The binder, an antibody Fv, covers a patch of a bacterial cyclase where a helical stretch, an exposed loop and neighbouring strands meet. All structures and outcomes here come from computed models of the complex, with nothing measured.

Target sequence: MAHLIIRHKVADFSKWKTAFDAHADARRKAGSRGGTLYRSADNPNETLIVLEWDSVANARKFTQSSDLQETMKRAGVVDQPALFFLDDGEPVKF

Starting design: VH: QVQLVQSGAEVKKPGASVKVSCKAFGYTLTNSNIHWVRQAPGQGLEWVGWISFILGWKNYAQKFQGRVTMTRDTSISTAYMELSRLRSDDTAVYYCARAREGYPGLDIWGQGTMVTVSS VL: DIQMTQSPSSVSASVGDRVTIACRASESIDNYLNWYQQRPGKAPQLLIYAASSLQSGVPSRFSGSGSGTDFTLTINSLQPEDFATYYCQQNYGFTATFGGGTKLEIK

Binder residues carry a VH or VL label, and unlabelled residues belong to the target. Numbering runs sequentially along each chain.

At the start, VH Trp57 lies against the helical stretch, while VH Asn33 and VH Trp50 meet Gln80 in the target's loop. VL Gly93 forms a backbone-to-backbone hydrogen bond with Val78 in that same loop.

## Candidate 1

VH Leu55 rests against Thr63 and Leu83, while VH Tyr103 has no lasting target contact. What does VH L55M + VH Y103R do?

Result: Predicted affinity is higher, and this becomes the working design. VH Met55 touches the same residues, and VH Arg103 finds no steady partner. Flexible methionine may fit more comfortably, but the contacts do not explain the gain, and neither substitution is tested alone.

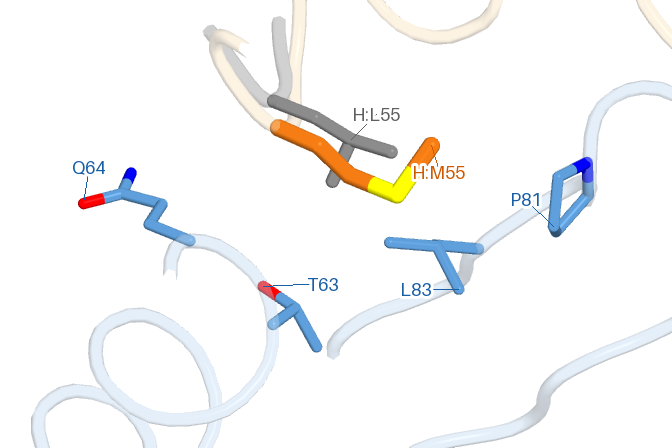
VH L55M beside Thr63, Gln64, Pro81 and Leu83, with the old side chain gray, the new one orange and target residues blue. Each close-up shows one of several predicted models, with close polar atoms joined by dashes; only those that persist from model to model count as bonds in the text.

## Candidate 2

VL Tyr32, in CDR-L1, touches Val78. How does removing its hydroxyl with VL Y32F affect the interface?

Result: The modelled interface improves, and the substitution is kept. VL Phe32 reaches Lys9 and Asp79 as well as Val78, although hydrogen bonds from VH Asn31 to Leu83 and VH Lys58 to Gln69 disappear. Without the hydroxyl, the ring probably settles closer to the target.

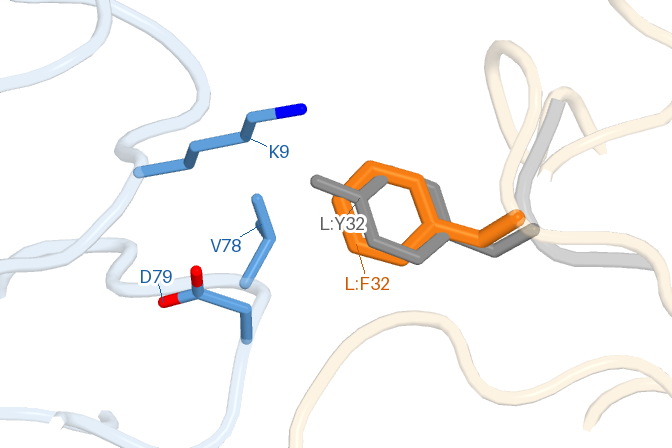
VL Y32F with target Lys9, Val78 and Asp79.

## Candidate 3

VL Phe94, in CDR-L3, lies against Lys73 and Val77. What follows when VL F94Y adds a hydroxyl?

Result: The candidate comes out behind in the prediction and is dropped. VL Tyr94 keeps Lys73 but loses Val77, and Gln69 trades its hydrogen bond with VH Asn59 for one with the VH Lys58 backbone. A polar tip may pull the ring away from the nonpolar valine.

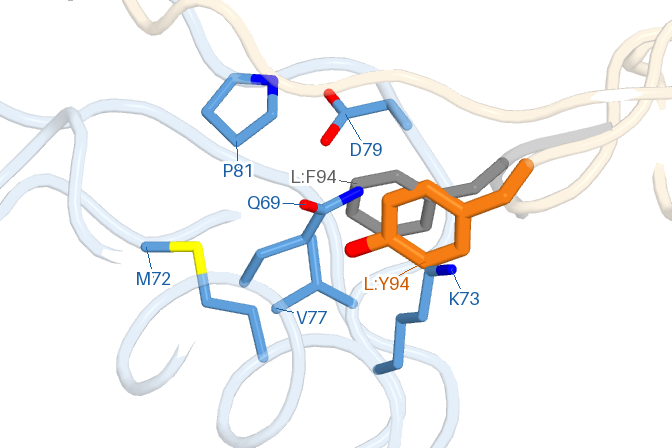
VL F94Y among target residues including Met72, Lys73 and Val77.

## Candidate 4

VL F94R replaces the same ring, next to Lys73 and Val77, with a long, positively charged side chain. How does it fare?

Result: It is far less likely to bind, by the model, so VL Phe94 stays. The arginine cannot be placed reliably, which leaves its contacts unknown. Lost aromatic packing and repulsion from Lys73 are plausible causes.

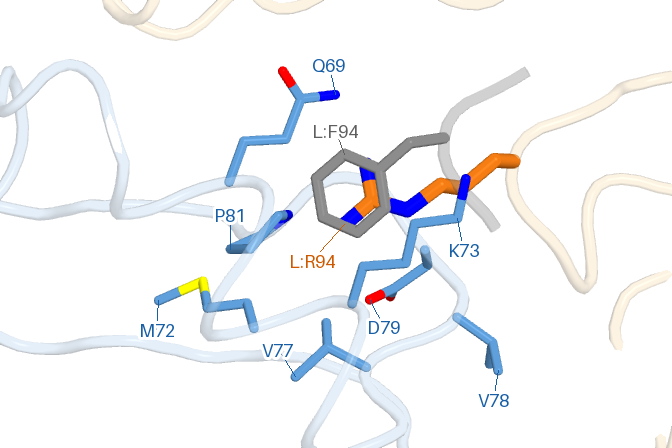
VL F94R with nearby target residues, including Lys73, Val77 and Asp79.

## Candidate 5

VL Phe32 touches Lys9, Val78 and Asp79, and VL Tyr92 touches Val78. What happens when VL F32Y + VL Y92F moves a hydroxyl between these rings?

Result: Predicted affinity is lower, and neither substitution is kept. VL Phe92 still meets Val78, but VL Tyr32 loses Lys9 and Asp79, and contacts gained by VH do not compensate. Candidate 2 suggests that the restored tyrosine is responsible, though VL Y92F may contribute.

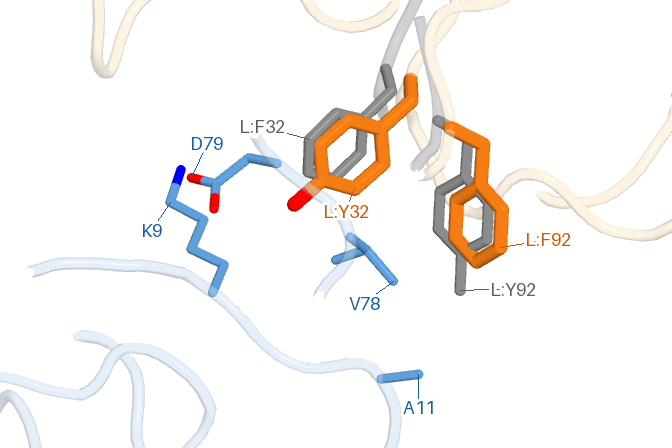
VL F32Y + VL Y92F with target Lys9, Ala11, Val78 and Asp79.

## Candidate 6

In CDR-H2, VH Met55 contacts Thr63 and Leu83, and VH Asn59 hydrogen-bonds to Gln69 and Lys73. What comes of shortening both with VH M55T + VH N59S?

Result: The modelled interface deteriorates sharply, and the working design stands. VH Thr55 loses Leu83, and VH Ser59 only grazes Gln69 and Lys73. Both side chains seem too short for their partners, although their shares of the loss cannot be separated.

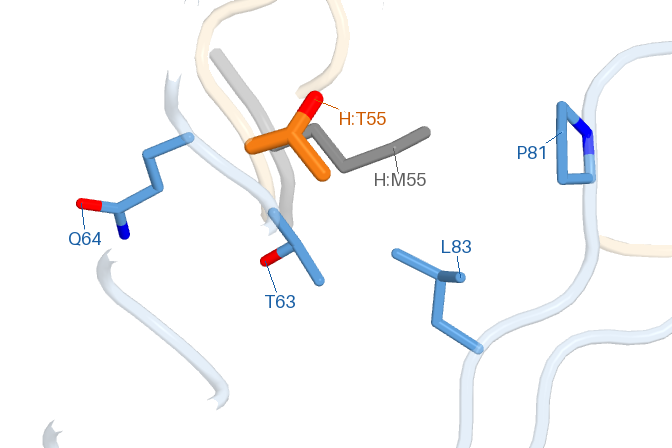
VH M55T with target Thr63, Gln64, Pro81 and Leu83.

## Candidate 7

VH Ile54 touches Phe85 and hydrogen-bonds through its backbone to Gln64. VH Glu101, in CDR-H3, rests on Ala82, its initial salt bridge to Arg7 now absent. What is the effect of VH I54L + VH E101Q?

Result: The pair comes out ahead in the prediction and joins the working design. VH Leu54 keeps Phe85 without the Gln64 bond, while VH Gln101 keeps Ala82 and bonds to the Leu83 backbone. Elsewhere, VL Asp30 gains a salt bridge with Lys9, and VL Phe94 reaches Pro81. A neutral amide may suit this strand, but either substitution could account for the gain.

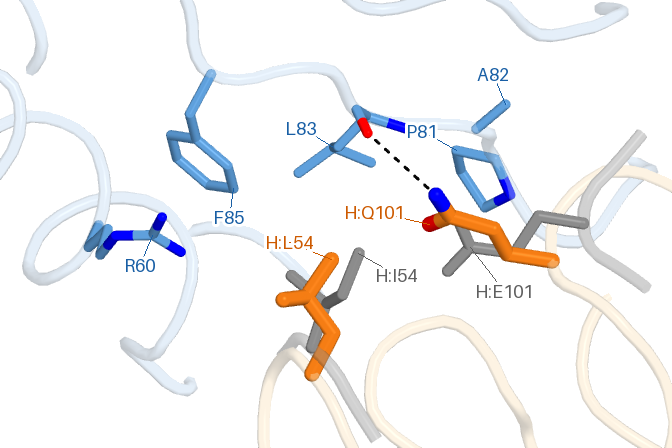
VH I54L + VH E101Q with target residues including Ala82, Leu83 and Phe85.

## Candidate 8

VH Gln101 engages Ala82 and the Leu83 backbone, while VL Phe32 covers Lys9, Val78 and Asp79. What if VH Q101E + VL F32Y restores the starting residues?

Result: Predicted affinity is much lower, so both are discarded. VH Glu101 lacks the Leu83 bond, VL Tyr32 loses Lys9, and the VL Asp30 salt bridge breaks. The binder probably suffers from loosening its hold on separate strands at once.

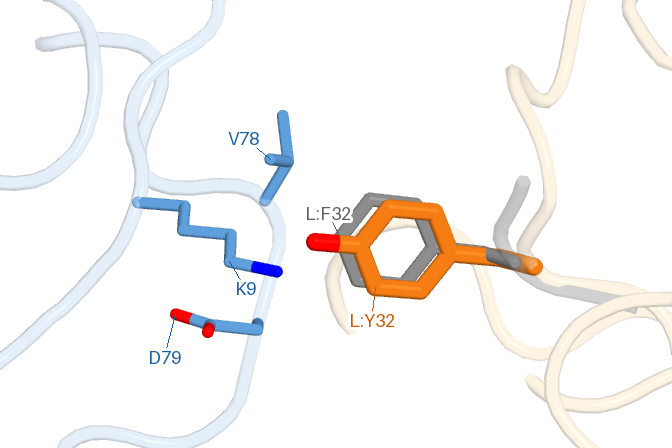
VL F32Y with target Lys9, Val78 and Asp79.

## Candidate 9

VL Asp30 pairs with Lys9, and VL Phe94 sits among Gln69, Lys73, Val77 and Pro81. How does VL D30N + VL F94N compare?

Result: It falls far behind in the prediction and is set aside. Neither asparagine has a trustworthy modelled position. Removing the charge and the ring could each hurt, and the other replacements of VL Phe94 make the ring a likely contributor.

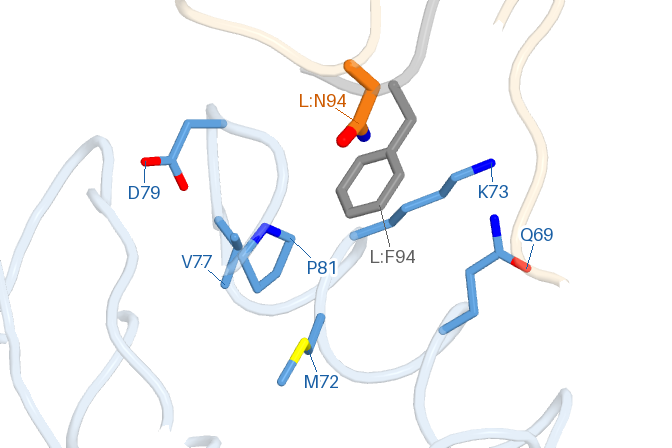
VL F94N with target residues including Gln69, Lys73, Val77 and Pro81.

## Candidate 10

VH Asn59 hydrogen-bonds to Gln69 and Lys73. What changes when VH N59Q extends its amide by one carbon?

Result: The candidate is less likely to bind, by the model, and the asparagine stays. VH Gln59 bonds only to Lys73, while VL Asp30 loses Lys9 and VL Phe94 loses Pro81. The longer chain probably misplaces the amide for bridging Gln69 and Lys73.

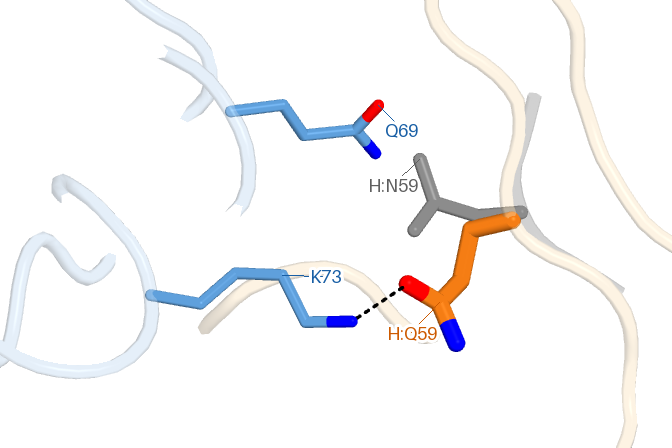
VH N59Q with target Gln69 and Lys73.

## Candidate 11

VH N59W exchanges that same amide, bonded to Gln69 and Lys73, for a large aromatic ring. How does the interface respond?

Result: The modelled interface deteriorates badly, and the substitution is rejected. VH Trp59 leans on those residues without hydrogen-bonding to them, and VL Asp30 and VL Phe32 lose Lys9. Packing seems a poor replacement for polar bonds here, and the bulk may displace VL.

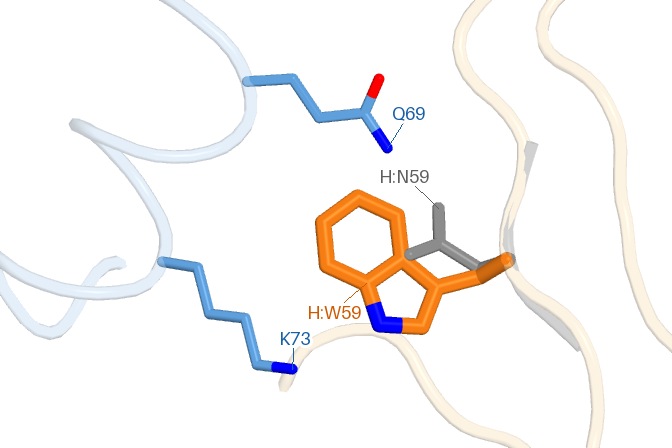
VH N59W with target Gln69 and Lys73.

## Candidate 12

VH Met55 touches Thr63 and Leu83, and VH Gln101 meets Ala82 and the Leu83 backbone. What do tyrosines do here, in VH M55Y + VH Q101Y?

Result: Predicted affinity is far lower, leaving the working design unchanged. VH Tyr55 leaves Thr63, touches Leu83 and Phe85, and bonds to the Pro81 and Leu83 backbones. VH Tyr101 spreads over Gln80, Pro81 and Ala82 without the Leu83 bond. Despite their new contacts, the rings may shift the binder, since VL Asp30 and VL Phe32 lose Lys9.

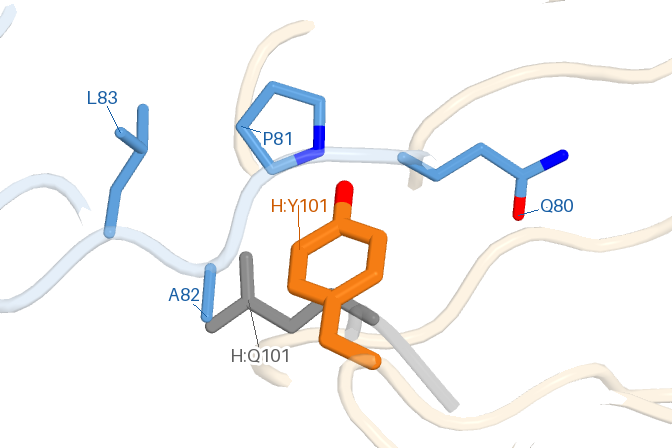
VH Q101Y with target Gln80, Pro81, Ala82 and Leu83.

## Candidate 13

VH Trp50 presses against Gln80, and VH Gly102 bonds to it backbone to backbone. Where does VH W50H + VH G102Q leave the design?

Result: It comes out behind in the prediction and is not retained. VH His50 scarcely reaches Gln80, while VH Gln102 loses the backbone bond and merely brushes Phe84. The VL Asp30 salt bridge also goes. The smaller ring, the loss of glycine's flexibility, or both may be responsible.

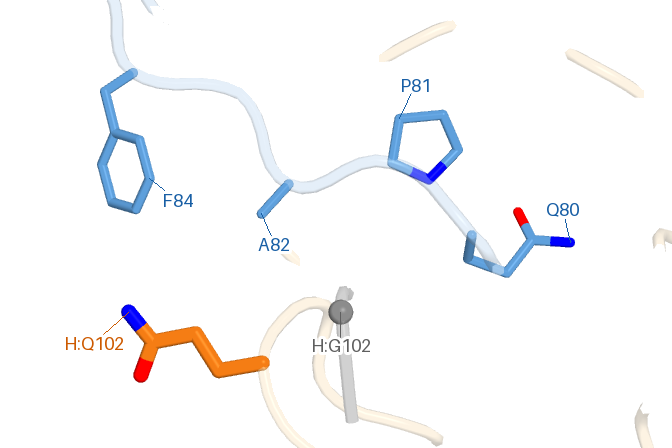
VH G102Q with target Gln80, Pro81, Ala82 and Phe84.

## Candidate 14

VH Met55 lies on Thr63 and Leu83, and VH Gln101 contacts Ala82 and the Leu83 backbone. What does VH M55Y + VH Q101E bring?

Result: The candidate is much less likely to bind, by the model, and is dropped. VH Tyr55 trades Thr63 for Phe85, which VH Leu54 loses. VH Asn59 loses Gln69, and VL Asp30 loses Lys9. VH Glu101 retains Ala82 and the Leu83 bond, so that bond alone is insufficient. Crowding by the ring or the added charge may be the cause.

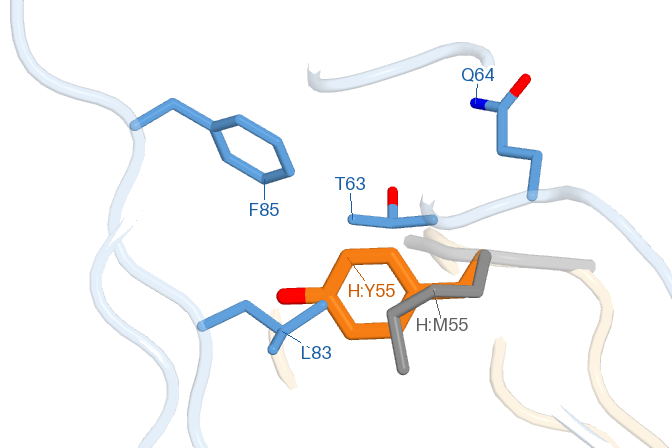
VH M55Y with target Thr63, Gln64, Leu83 and Phe85.

## Candidate 15

VH Trp50 contacts Gln80, and VH Asn59 bridges Gln69 and Lys73. How does VH W50Y + VH N59S perform?

Result: The modelled interface deteriorates, and neither substitution is adopted. VH Tyr50 stays against Gln80 and adds a hydrogen bond to it, but VH Ser59 makes no consistent contact. The short serine is the likelier cause, given the other replacements of VH Asn59, though it is not tested alone.

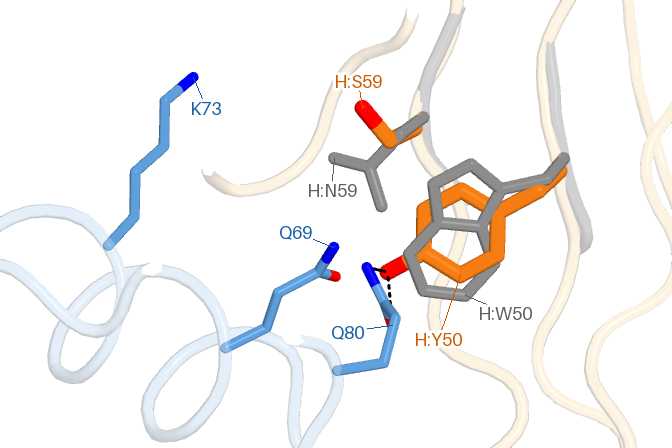
VH W50Y + VH N59S with target Gln69, Lys73 and Gln80.

## What the predictions favor

The best design is candidate 7, carrying VH I54L + VH L55M + VH E101Q + VH Y103R + VL Y32F. It comes out far ahead of the start in the prediction, and its interface is modelled with moderate confidence.

Final design: VH: QVQLVQSGAEVKKPGASVKVSCKAFGYTLTNSNIHWVRQAPGQGLEWVGWISFLMGWKNYAQKFQGRVTMTRDTSISTAYMELSRLRSDDTAVYYCARARQGRPGLDIWGQGTMVTVSS VL: DIQMTQSPSSVSASVGDRVTIACRASESIDNFLNWYQQRPGKAPQLLIYAASSLQSGVPSRFSGSGSGTDFTLTINSLQPEDFATYYCQQNYGFTATFGGGTKLEIK

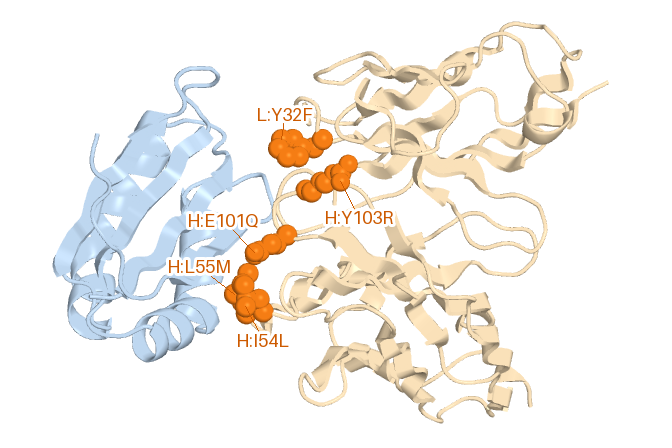
The final complex, with the target pale blue, the binder pale orange and side chains that differ from the start as orange spheres.

The clearest predicted preferences come from single substitutions. Phenylalanine is favored over tyrosine at VL 32, against Lys9, Val78 and Asp79, and at VL 94, against Lys73 and Val77. At VH 59, asparagine appears to have the length and polarity to bridge Gln69 and Lys73.

Paired substitutions give more tentative support to leucine at VH 54, methionine at VH 55 and glutamine at VH 101 along the strand from Ala82 to Phe85. The same holds for VH Trp50 and VH Gly102 at Gln80, and for VL Asp30 opposite Lys9. VH Trp57, VH Asn33 and VL Gly93 also carry the modelled interface but are never varied.

The predictions argue against polar or charged replacements at VL 94, resizing VH Asn59, and combinations that put threonine or tyrosine at VH 55 or glutamate or tyrosine at VH 101. They favor side chains that fit locally while VH and VL both keep their hold on the target.